The target was a HEPN domain-containing protein from unclassified Euryarchaeota.

Target sequence: MARRKSSLAASEEWFRKARRNLRVANANLDAGFVDVAAFYAQQAAEFALKALQIHRTGQFGRIHDLTRLSRELSAPPRILKLAALVTPAYVAARYPDAGGKITRRLAESMMEAARRIVRWVRRQMV

Starting binder: GDDDFKDVIKFLIKILKHHDLSPDQREETVEIIFDFVEAIKEDGDDDKEIRKILKEILKLIKKIQ

In silico complex, binder last:
Amino acid sequence: MARRKSSLAASEEWFRKARRNLRVANANLDAGFVDVAAFYAQQAAEFALKALQIHRTGQFGRIHDLTRLSRELSAPPRILKLAALVTPAYVAARYPDAGGKITRRLAESMMEAARRIVRWVRRQMV
Amino acid sequence: GDDDFKDVIKFLIKILKHHDLSPDQREETVEIIFDFVEAIKEDGDDDKEIRKILKEILKLIKKIQ
């Protein structure tokens, strides 16, 4: 399917938002706002995956489960696993009395996962 | 690491056991858990611990119903 100029511009804008969210996540982790950092890591991964979806199809879906989105984008199993790792940060934000807190160690792992997803997406958009 | 995935599963199981979840929220969480387990299995991390976790999830789903 041939890409159009408007789809390329939209794809690049979503990818820029993904990178911005990584910077926001890192700043919040450094400031001790662990749950905020995890949430923005999940958002960065989501925006990157949606950028790839727009890049390939010219449209984006409304899937919030990043594992499902990654599978639809034909991501390899390692990327599916990373997407699965960051998805709970979205769940934690939606269910405030879920009985657990995201630890700093887990948030750091989610940040690393998000960075690896963003890097993978960039390579797919070449 | 592998410990990170165990922590995520424990967190998701705690969400399932939370009494304030609506039926829709519970269904969404169950779907996320199954998608998560499938992603682990596709990466080749199929072991006894994953099978124990699946058993516990099925018991919780059955108990809720």

All structures and binding effects here were computed, and none has been tested by experiment.

## Variant 1

The first replacement was isoleucine 32 to leucine, in the second helix of a starting binder that had no reliable modelled pose. The variant was predicted to interact more weakly, and the parent was kept. It too lacked a reliable pose, so no contacts could explain the result.

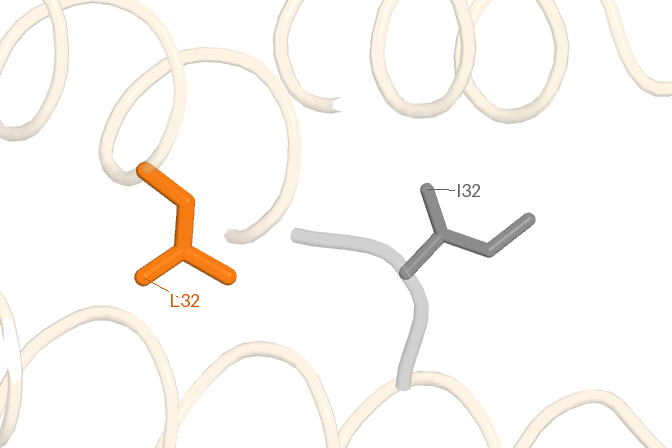
Isoleucine 32 to leucine, with the old binder laid onto the new pose and no target residue near enough to draw (in close-ups, the old side chain is gray, the new one orange and target residues blue). Here and below, any dashes link polar atoms that lie close in one sampled model; only those that persist from model to model count as bonds in the text.

## Variant 2

Threonine 29, in the same helix and without assignable contacts, was changed to methionine. The binder became tighter in the prediction, and this variant became the parent. Methionine lay against target Val91, where its longer, nonpolar side chain probably helped settle a pose.

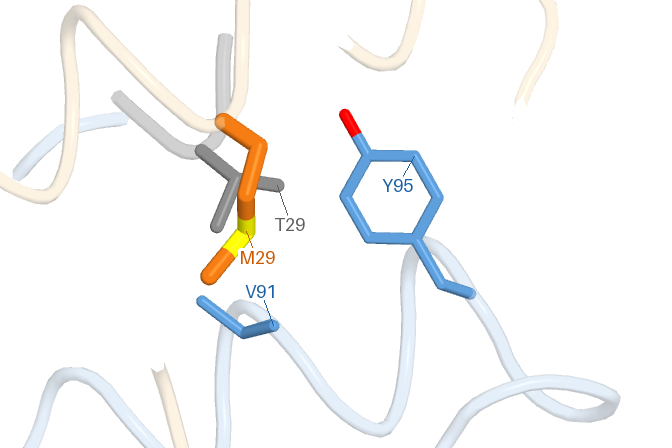
Threonine 29 to methionine, with target Val91 and Tyr95.

## Variant 3

Alanine 39, which rested on target Thr67 and Leu80, was changed to proline. The model flagged an affinity loss, and the parent stayed. No dependable pose remained, perhaps because proline, lacking a backbone amide hydrogen, disrupted the second helix.

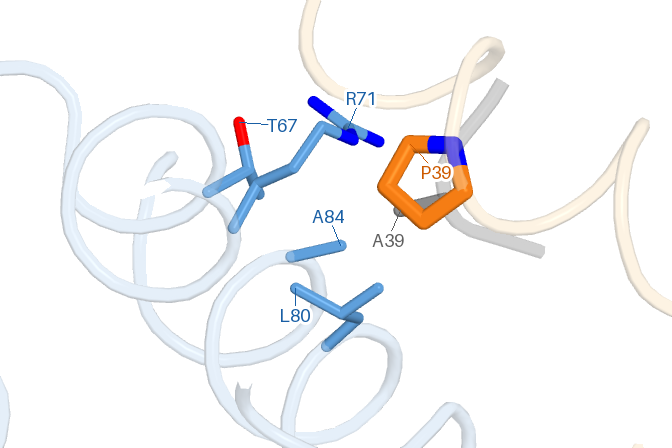
Alanine 39 to proline, with target Thr67, Arg71, Leu80 and Ala84.

## Variant 4

This variant combined aspartate 3 to isoleucine, phenylalanine 5 to glutamine, leucine 12 to isoleucine and aspartate 35 to tryptophan. Binder Asp3 had no steady contact, Phe5 touched target Lys81, Leu12 touched target Val91, and Asp35 formed a salt bridge with target Arg68, near target Asp65.

The replacements decreased predicted affinity and were dropped. The pose became uncertain. Losing the salt bridge or nonpolar packing may have mattered, but no single cause was isolated.

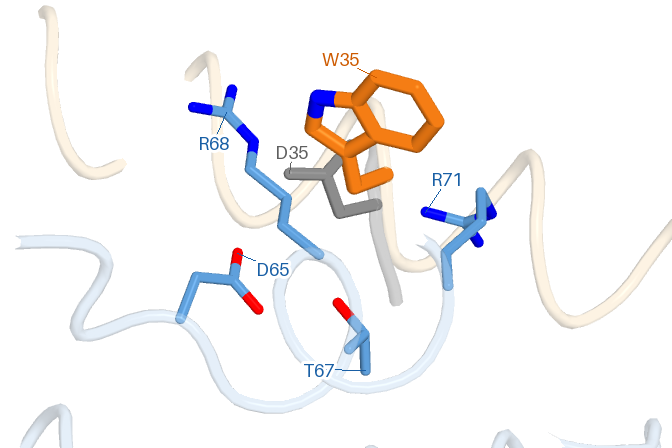
Aspartate 35 to tryptophan, laid onto the parent's pose, with target Asp65, Thr67, Arg68 and Arg71.

## Variant 5

The replacements were valine 8 to alanine, leucine 21 to phenylalanine, glutamate 38 to aspartate and glutamate 42 to valine. On the target, Val8 touched Pro88, Leu21 touched Tyr95, Glu38 grazed Arg71, and Glu42 formed a salt bridge with that arginine.

The modelled interaction was stronger than the parent's, and all four were carried forward. Ala8 only brushed target Leu85, Pro88 and Leu106, while Phe21 and Asp38 kept their predecessors' partners. Val42 traded the salt bridge for packing on target Pro77. That contact or the aromatic pairing with Tyr95 may have helped.

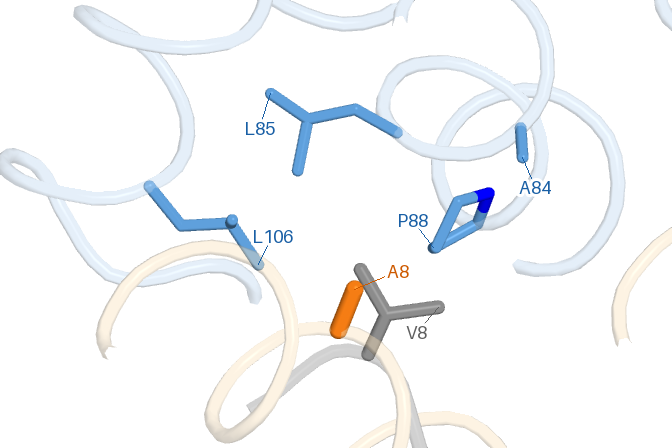
Valine 8 to alanine, with target Ala84, Leu85, Pro88 and Leu106.

## Variant 6

This variant carried phenylalanine 5 to histidine, aspartate 7 to phenylalanine, isoleucine 15 to leucine and methionine 29 to tryptophan. On the target, Phe5 touched Lys81 and Leu85, Asp7 paired with Arg105 and touched Leu106, Ile15 met Val91 and Ala98, and Met29 met Val91 and Tyr95.

The binder was predicted to be weaker, so the parent stayed. Positions 5, 15 and 29 kept their partners, and His5 added a hydrogen bond to the Lys81 backbone. However, Phe7 made no steady contact, and binder Glu28 lost its links to target Tyr90 and Arg94. The missing salt bridges plausibly contributed.

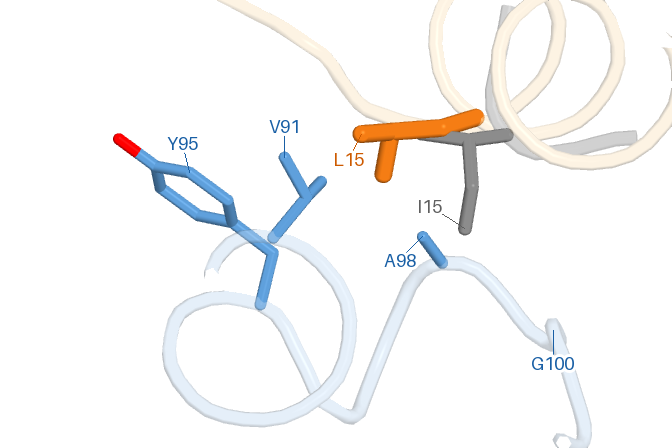
Isoleucine 15 to leucine, with target Val91, Tyr95, Ala98 and Gly100.

## Variant 7

Phenylalanine 5, lying against target Lys81 and Leu85, was changed to methionine. The model flagged a large affinity gain, making this the new parent. Methionine kept both partners, while binder Phe36, Val42 and Asp43 gained contacts with target Thr87, Leu80 and Pro77, respectively, and Asp43 left Lys81. A flexible, nonpolar chain may have let the binder seat better than the ring had.

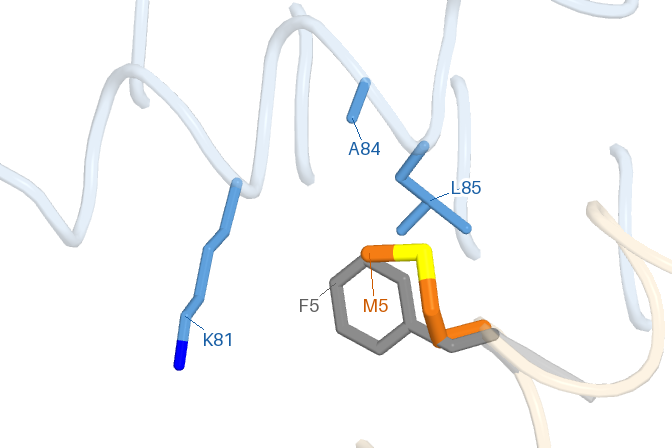
Phenylalanine 5 to methionine, with target Lys81, Ala84 and Leu85.

## Variant 8

The replacements were methionine 5 to lysine, lysine 14 to histidine, methionine 29 to lysine and glutamate 31 to serine. On the target, Met5 touched Lys81 and Leu85, Lys14 grazed Gly100, Met29 touched Val91 and Tyr95, and Glu31 paired with Arg68.

Predicted affinity fell sharply, and the parent was retained. His14 reached target Lys101, but Lys5 sat near the like-charged Lys81, Lys29 lost Tyr95, and Ser31 lost the salt bridge. Putting charges at two nonpolar contacts was a likely cost.

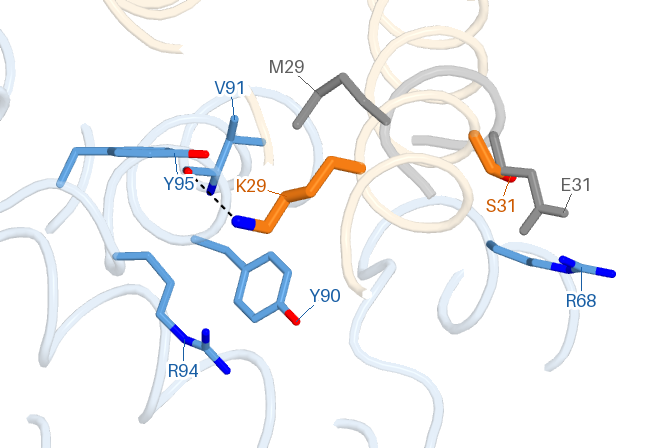
Methionine 29 to lysine and glutamate 31 to serine, with target Arg68, Tyr90, Val91, Arg94 and Tyr95.

## Variant 9

Histidine 18, which touched target Ala98, was changed to asparagine. The computed interaction roughly matched the parent's, and the replacement was not adopted. Asparagine kept the contact and hydrogen-bonded to the Ala98 backbone, perhaps gaining little because that bond replaced one to water.

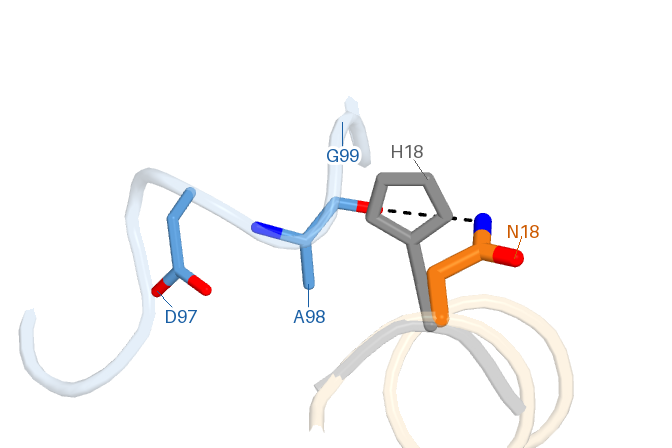
Histidine 18 to asparagine, with target Asp97, Ala98 and Gly99.

## Variant 10

Alanine 39, against target Thr67 and Leu80, was changed to valine. The binder became much weaker in the model, and alanine stayed. Valine also reached target Ala84, but binder Asp35 lost its backbone hydrogen bond with target Thr67, and binder Val42 left target Pro77 and Leu80. The branched side chain probably wedged this end of the helix away.

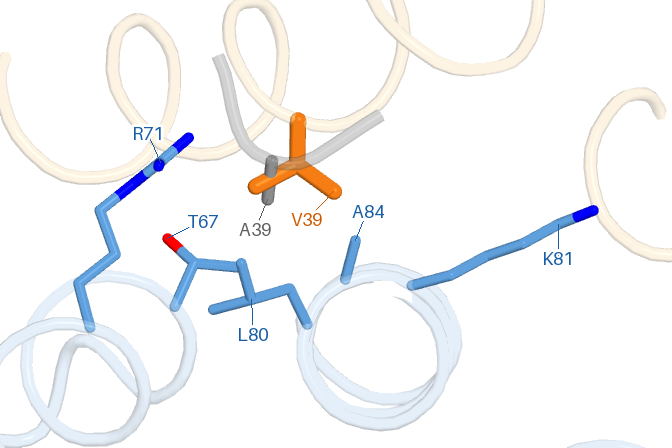
Alanine 39 to valine, with target Thr67, Arg71, Leu80, Lys81 and Ala84.

## Variant 11

Phenylalanine 21, a loop residue against target Tyr95, was changed to tyrosine. The prediction flagged a large affinity loss, and the parent was kept. The ring still met Tyr95, and only a distant contact, between binder Asp35 and target Asp65, disappeared. The contacts did not explain so large a drop.

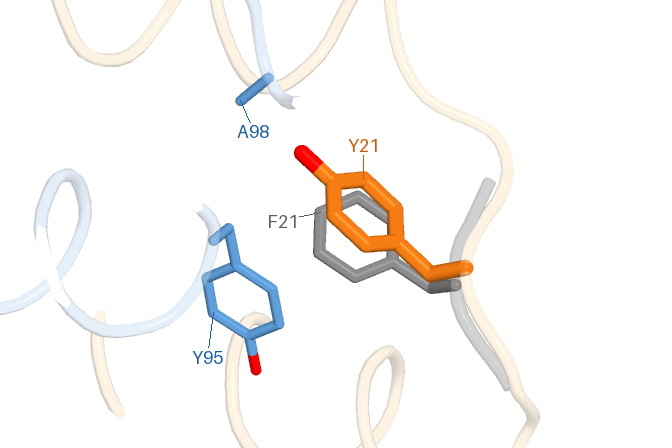
Phenylalanine 21 to tyrosine, with target Tyr95 and Ala98.

## Variant 12

This variant paired glutamine 25 to phenylalanine with glutamate 28 to aspartate. Gln25 had touched target Tyr95, while Glu28 had a hydrogen bond to target Tyr90 and a salt bridge with target Arg94.

The pair greatly decreased predicted affinity and was dropped. Both new residues engaged Tyr95, and Asp28 kept the salt bridge but lost Tyr90. Binder Phe21 left Tyr95 and binder His19 lost its hydrogen bond to target Asp97, suggesting an unfavorable rearrangement around this target loop.

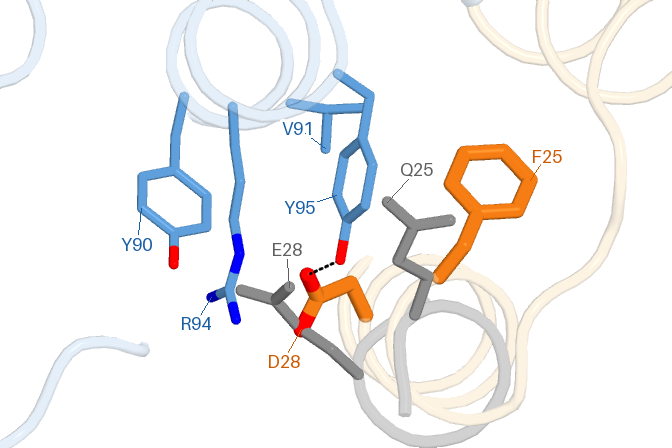
Glutamine 25 to phenylalanine and glutamate 28 to aspartate, with the old binder laid onto the new pose beside target Tyr90, Val91, Arg94 and Tyr95.

## Variant 13

Lysine 14, which only grazed target Gly100, was changed to asparagine. The modelled interaction was about as strong as the parent's, so lysine stayed. Asparagine just brushed target Ala98 and Gly100, and both side chains were probably too peripheral to matter.

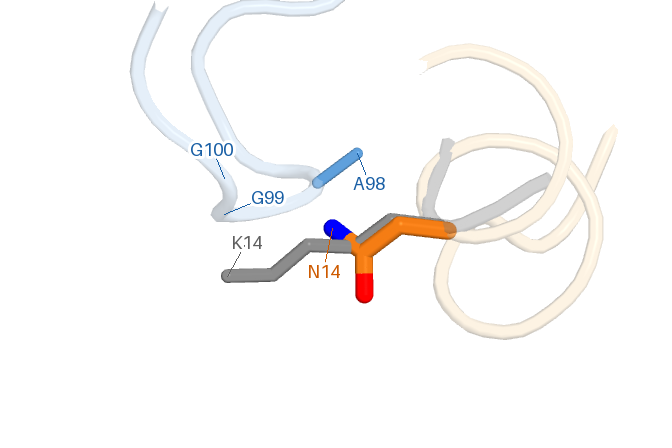
Lysine 14 to asparagine, with target Ala98, Gly99 and Gly100.

## Variant 14

The replacements were methionine 5 to tyrosine, histidine 18 to isoleucine, histidine 19 to asparagine and aspartate 35 to glutamine. On the target, Met5 touched Lys81 and Leu85, His18 touched Ala98, and His19 met Tyr95 and hydrogen-bonded to Asp97. Binder Asp35 paired with target Arg68 and Arg71.

The binder was predicted to be far weaker, and the parent stayed. Ile18 and Asn19 hardly reached the target, and Gln35 had a hydrogen bond to Arg71 in place of the salt bridges. With a ring back at position 5, the contacts gained in variant 7 vanished. Any of these losses could have contributed.

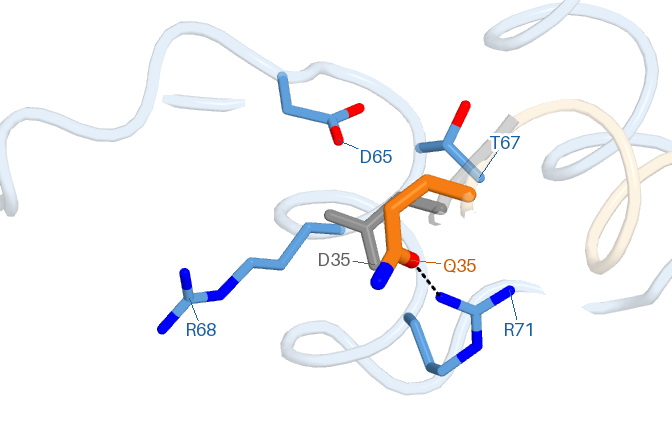
Aspartate 35 to glutamine, with target Asp65, Thr67, Arg68 and Arg71.

## Variant 15

Glutamate 28, linked to target Tyr90 and Arg94, was changed to arginine. The model flagged a large affinity loss, and glutamate was kept. Both links disappeared and the new positive charge sat near Arg94, probably turning attraction into repulsion.

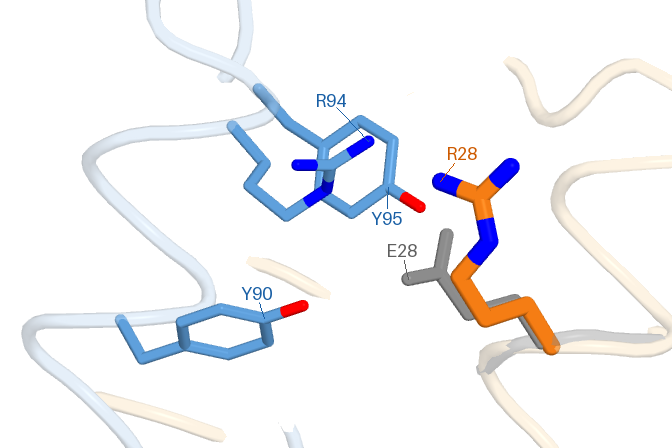
Glutamate 28 to arginine, with target Tyr90, Arg94 and Tyr95.

## Variant 16

Aspartate 7, which paired with target Arg105 and touched target Leu106, was changed to tryptophan. This greatly decreased computed affinity, and the parent stayed. Tryptophan still met Leu106, but the salt bridge and the contacts gained in variant 7 were lost. As with phenylalanine here, a ring seemed a poor substitute for the charge.

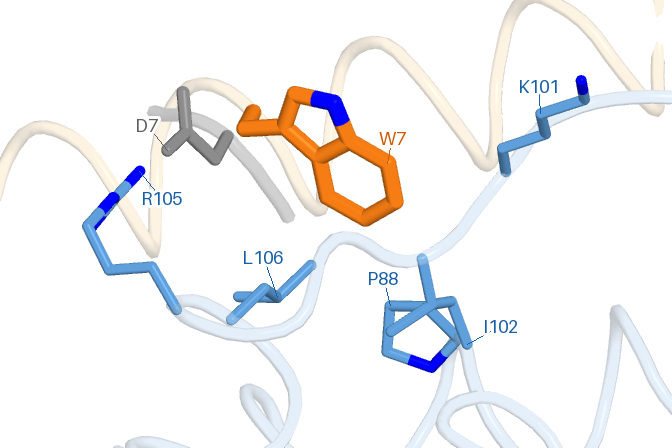
Aspartate 7 to tryptophan, with target Pro88, Lys101, Ile102, Arg105 and Leu106.

## Variant 17

This variant combined phenylalanine 11 to valine and isoleucine 32 to leucine. On the target, Phe11 touched Pro88, Ala92, Gly100, Lys101 and Ile102, and Ile32 touched Asp65 and Tyr90.

The predicted interaction was stronger, and the variant became the parent. Val11 kept Pro88, Gly100 and Ile102, while Leu32 lay against target Thr87, Tyr90 and Val91. Binder Ala8, Lys14 and Ile15 gained contacts, so the smaller valine may have let the first helix move closer. Leucine 32 had fared worse alone in the starting binder, and its share of this gain remained unknown.

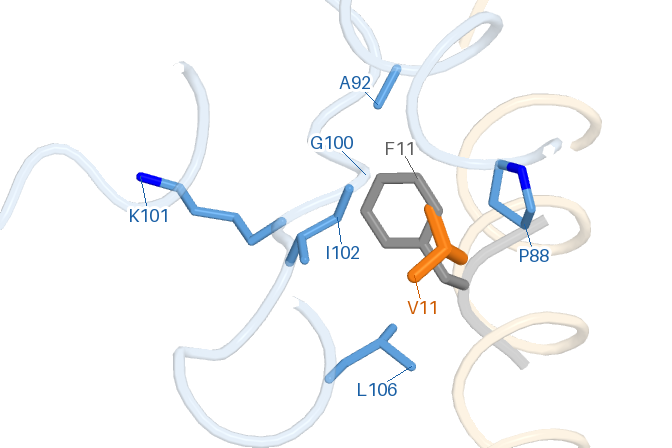
Phenylalanine 11 to valine, with target Pro88, Ala92, Gly100, Lys101, Ile102 and Leu106.

## Variant 18

The replacements were aspartate 4 to glutamine, valine 11 to alanine, leucine 12 to phenylalanine and aspartate 43 to glutamate. On the target, Asp4 engaged Arg105 and Ser109, Val11 met Pro88, Gly100 and Ile102, Leu12 met Pro88 and Val91, and Asp43 paired with Lys81.

The binder became weaker in the prediction, and the parent was retained. Phe12 added target Thr87 and Gln4 kept Ser109, but both salt bridges disappeared and Ala11 made only glancing contact. Lost charge pairing and an underfilled site were both plausible causes.

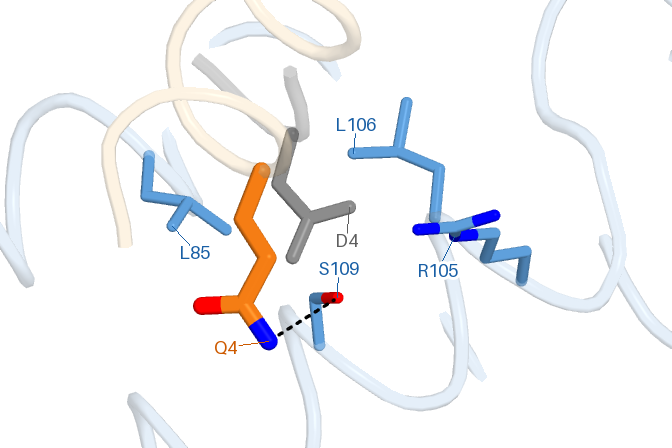
Aspartate 4 to glutamine, with target Leu85, Arg105, Leu106 and Ser109.

## Variant 19

Aspartate 38, which grazed target Arg71, was changed to lysine. The model flagged essentially no affinity change, and aspartate stayed. Lysine lay against the like-charged Arg71 while binder Glu31 gained a salt bridge with target Arg68, effects that may have cancelled.

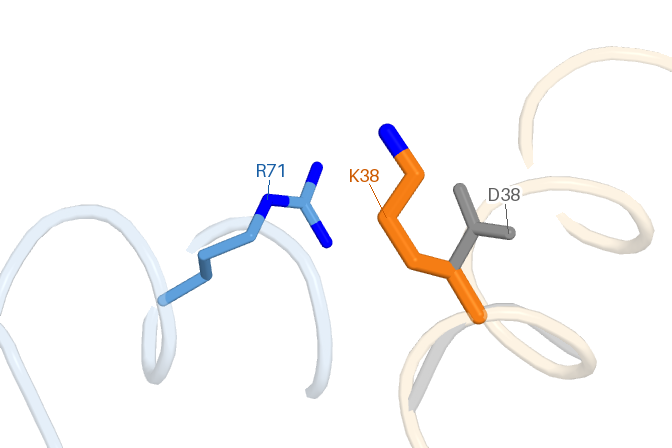
Aspartate 38 to lysine, with target Arg71.

## What the predictions favored

The best design was variant 17, which retained the replacements from variants 2, 5 and 7. It had a confidently modelled interface and far stronger predicted binding than the starting binder.

Final binder: GDDDMKDAIKVLIKILKHHDFSPDQREEMVELIFDFVDAIKVDGDDDKEIRKILKEILKLIKKIQ

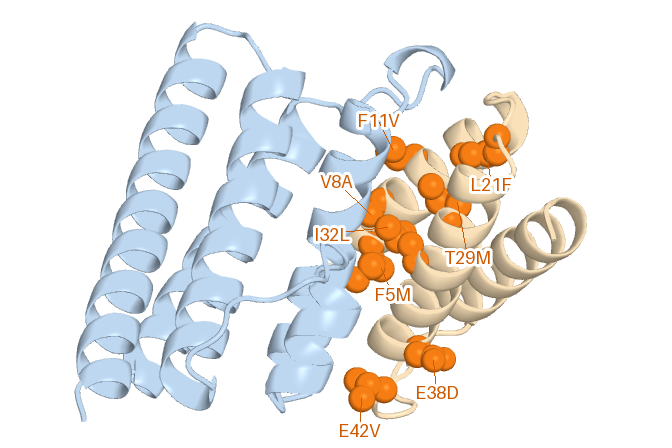
The final complex, with the target pale blue, the binder pale orange and side chains that differ from the start as orange spheres.

The predictions favored a nonpolar center, with binder Ala8, Val11, Leu12, Ile15, Met29, Leu32 and Phe36 covering the target surface around Thr87, Pro88 and Val91. Binder Phe21 and Gln25 lay against target Tyr95, and binder His19 hydrogen-bonded to target Asp97. Methionine at binder positions 5 and 29 had direct support from single replacements, and position 39 did best as a small alanine.

Around that center, the models favored acidic binder residues facing the target's positive charges: Asp4 and Asp7 at Arg105, Glu28 at Arg94, Asp35 at Arg68 and Asp43 at Lys81. The evidence was clearest for positions 7 and 28, while positions 14, 18 and 38 tolerated the single replacements tried. The predictions argued against rings at 5 and 7, a hydroxyl on the ring at 21, positive charge at 28, and valine or proline at 39.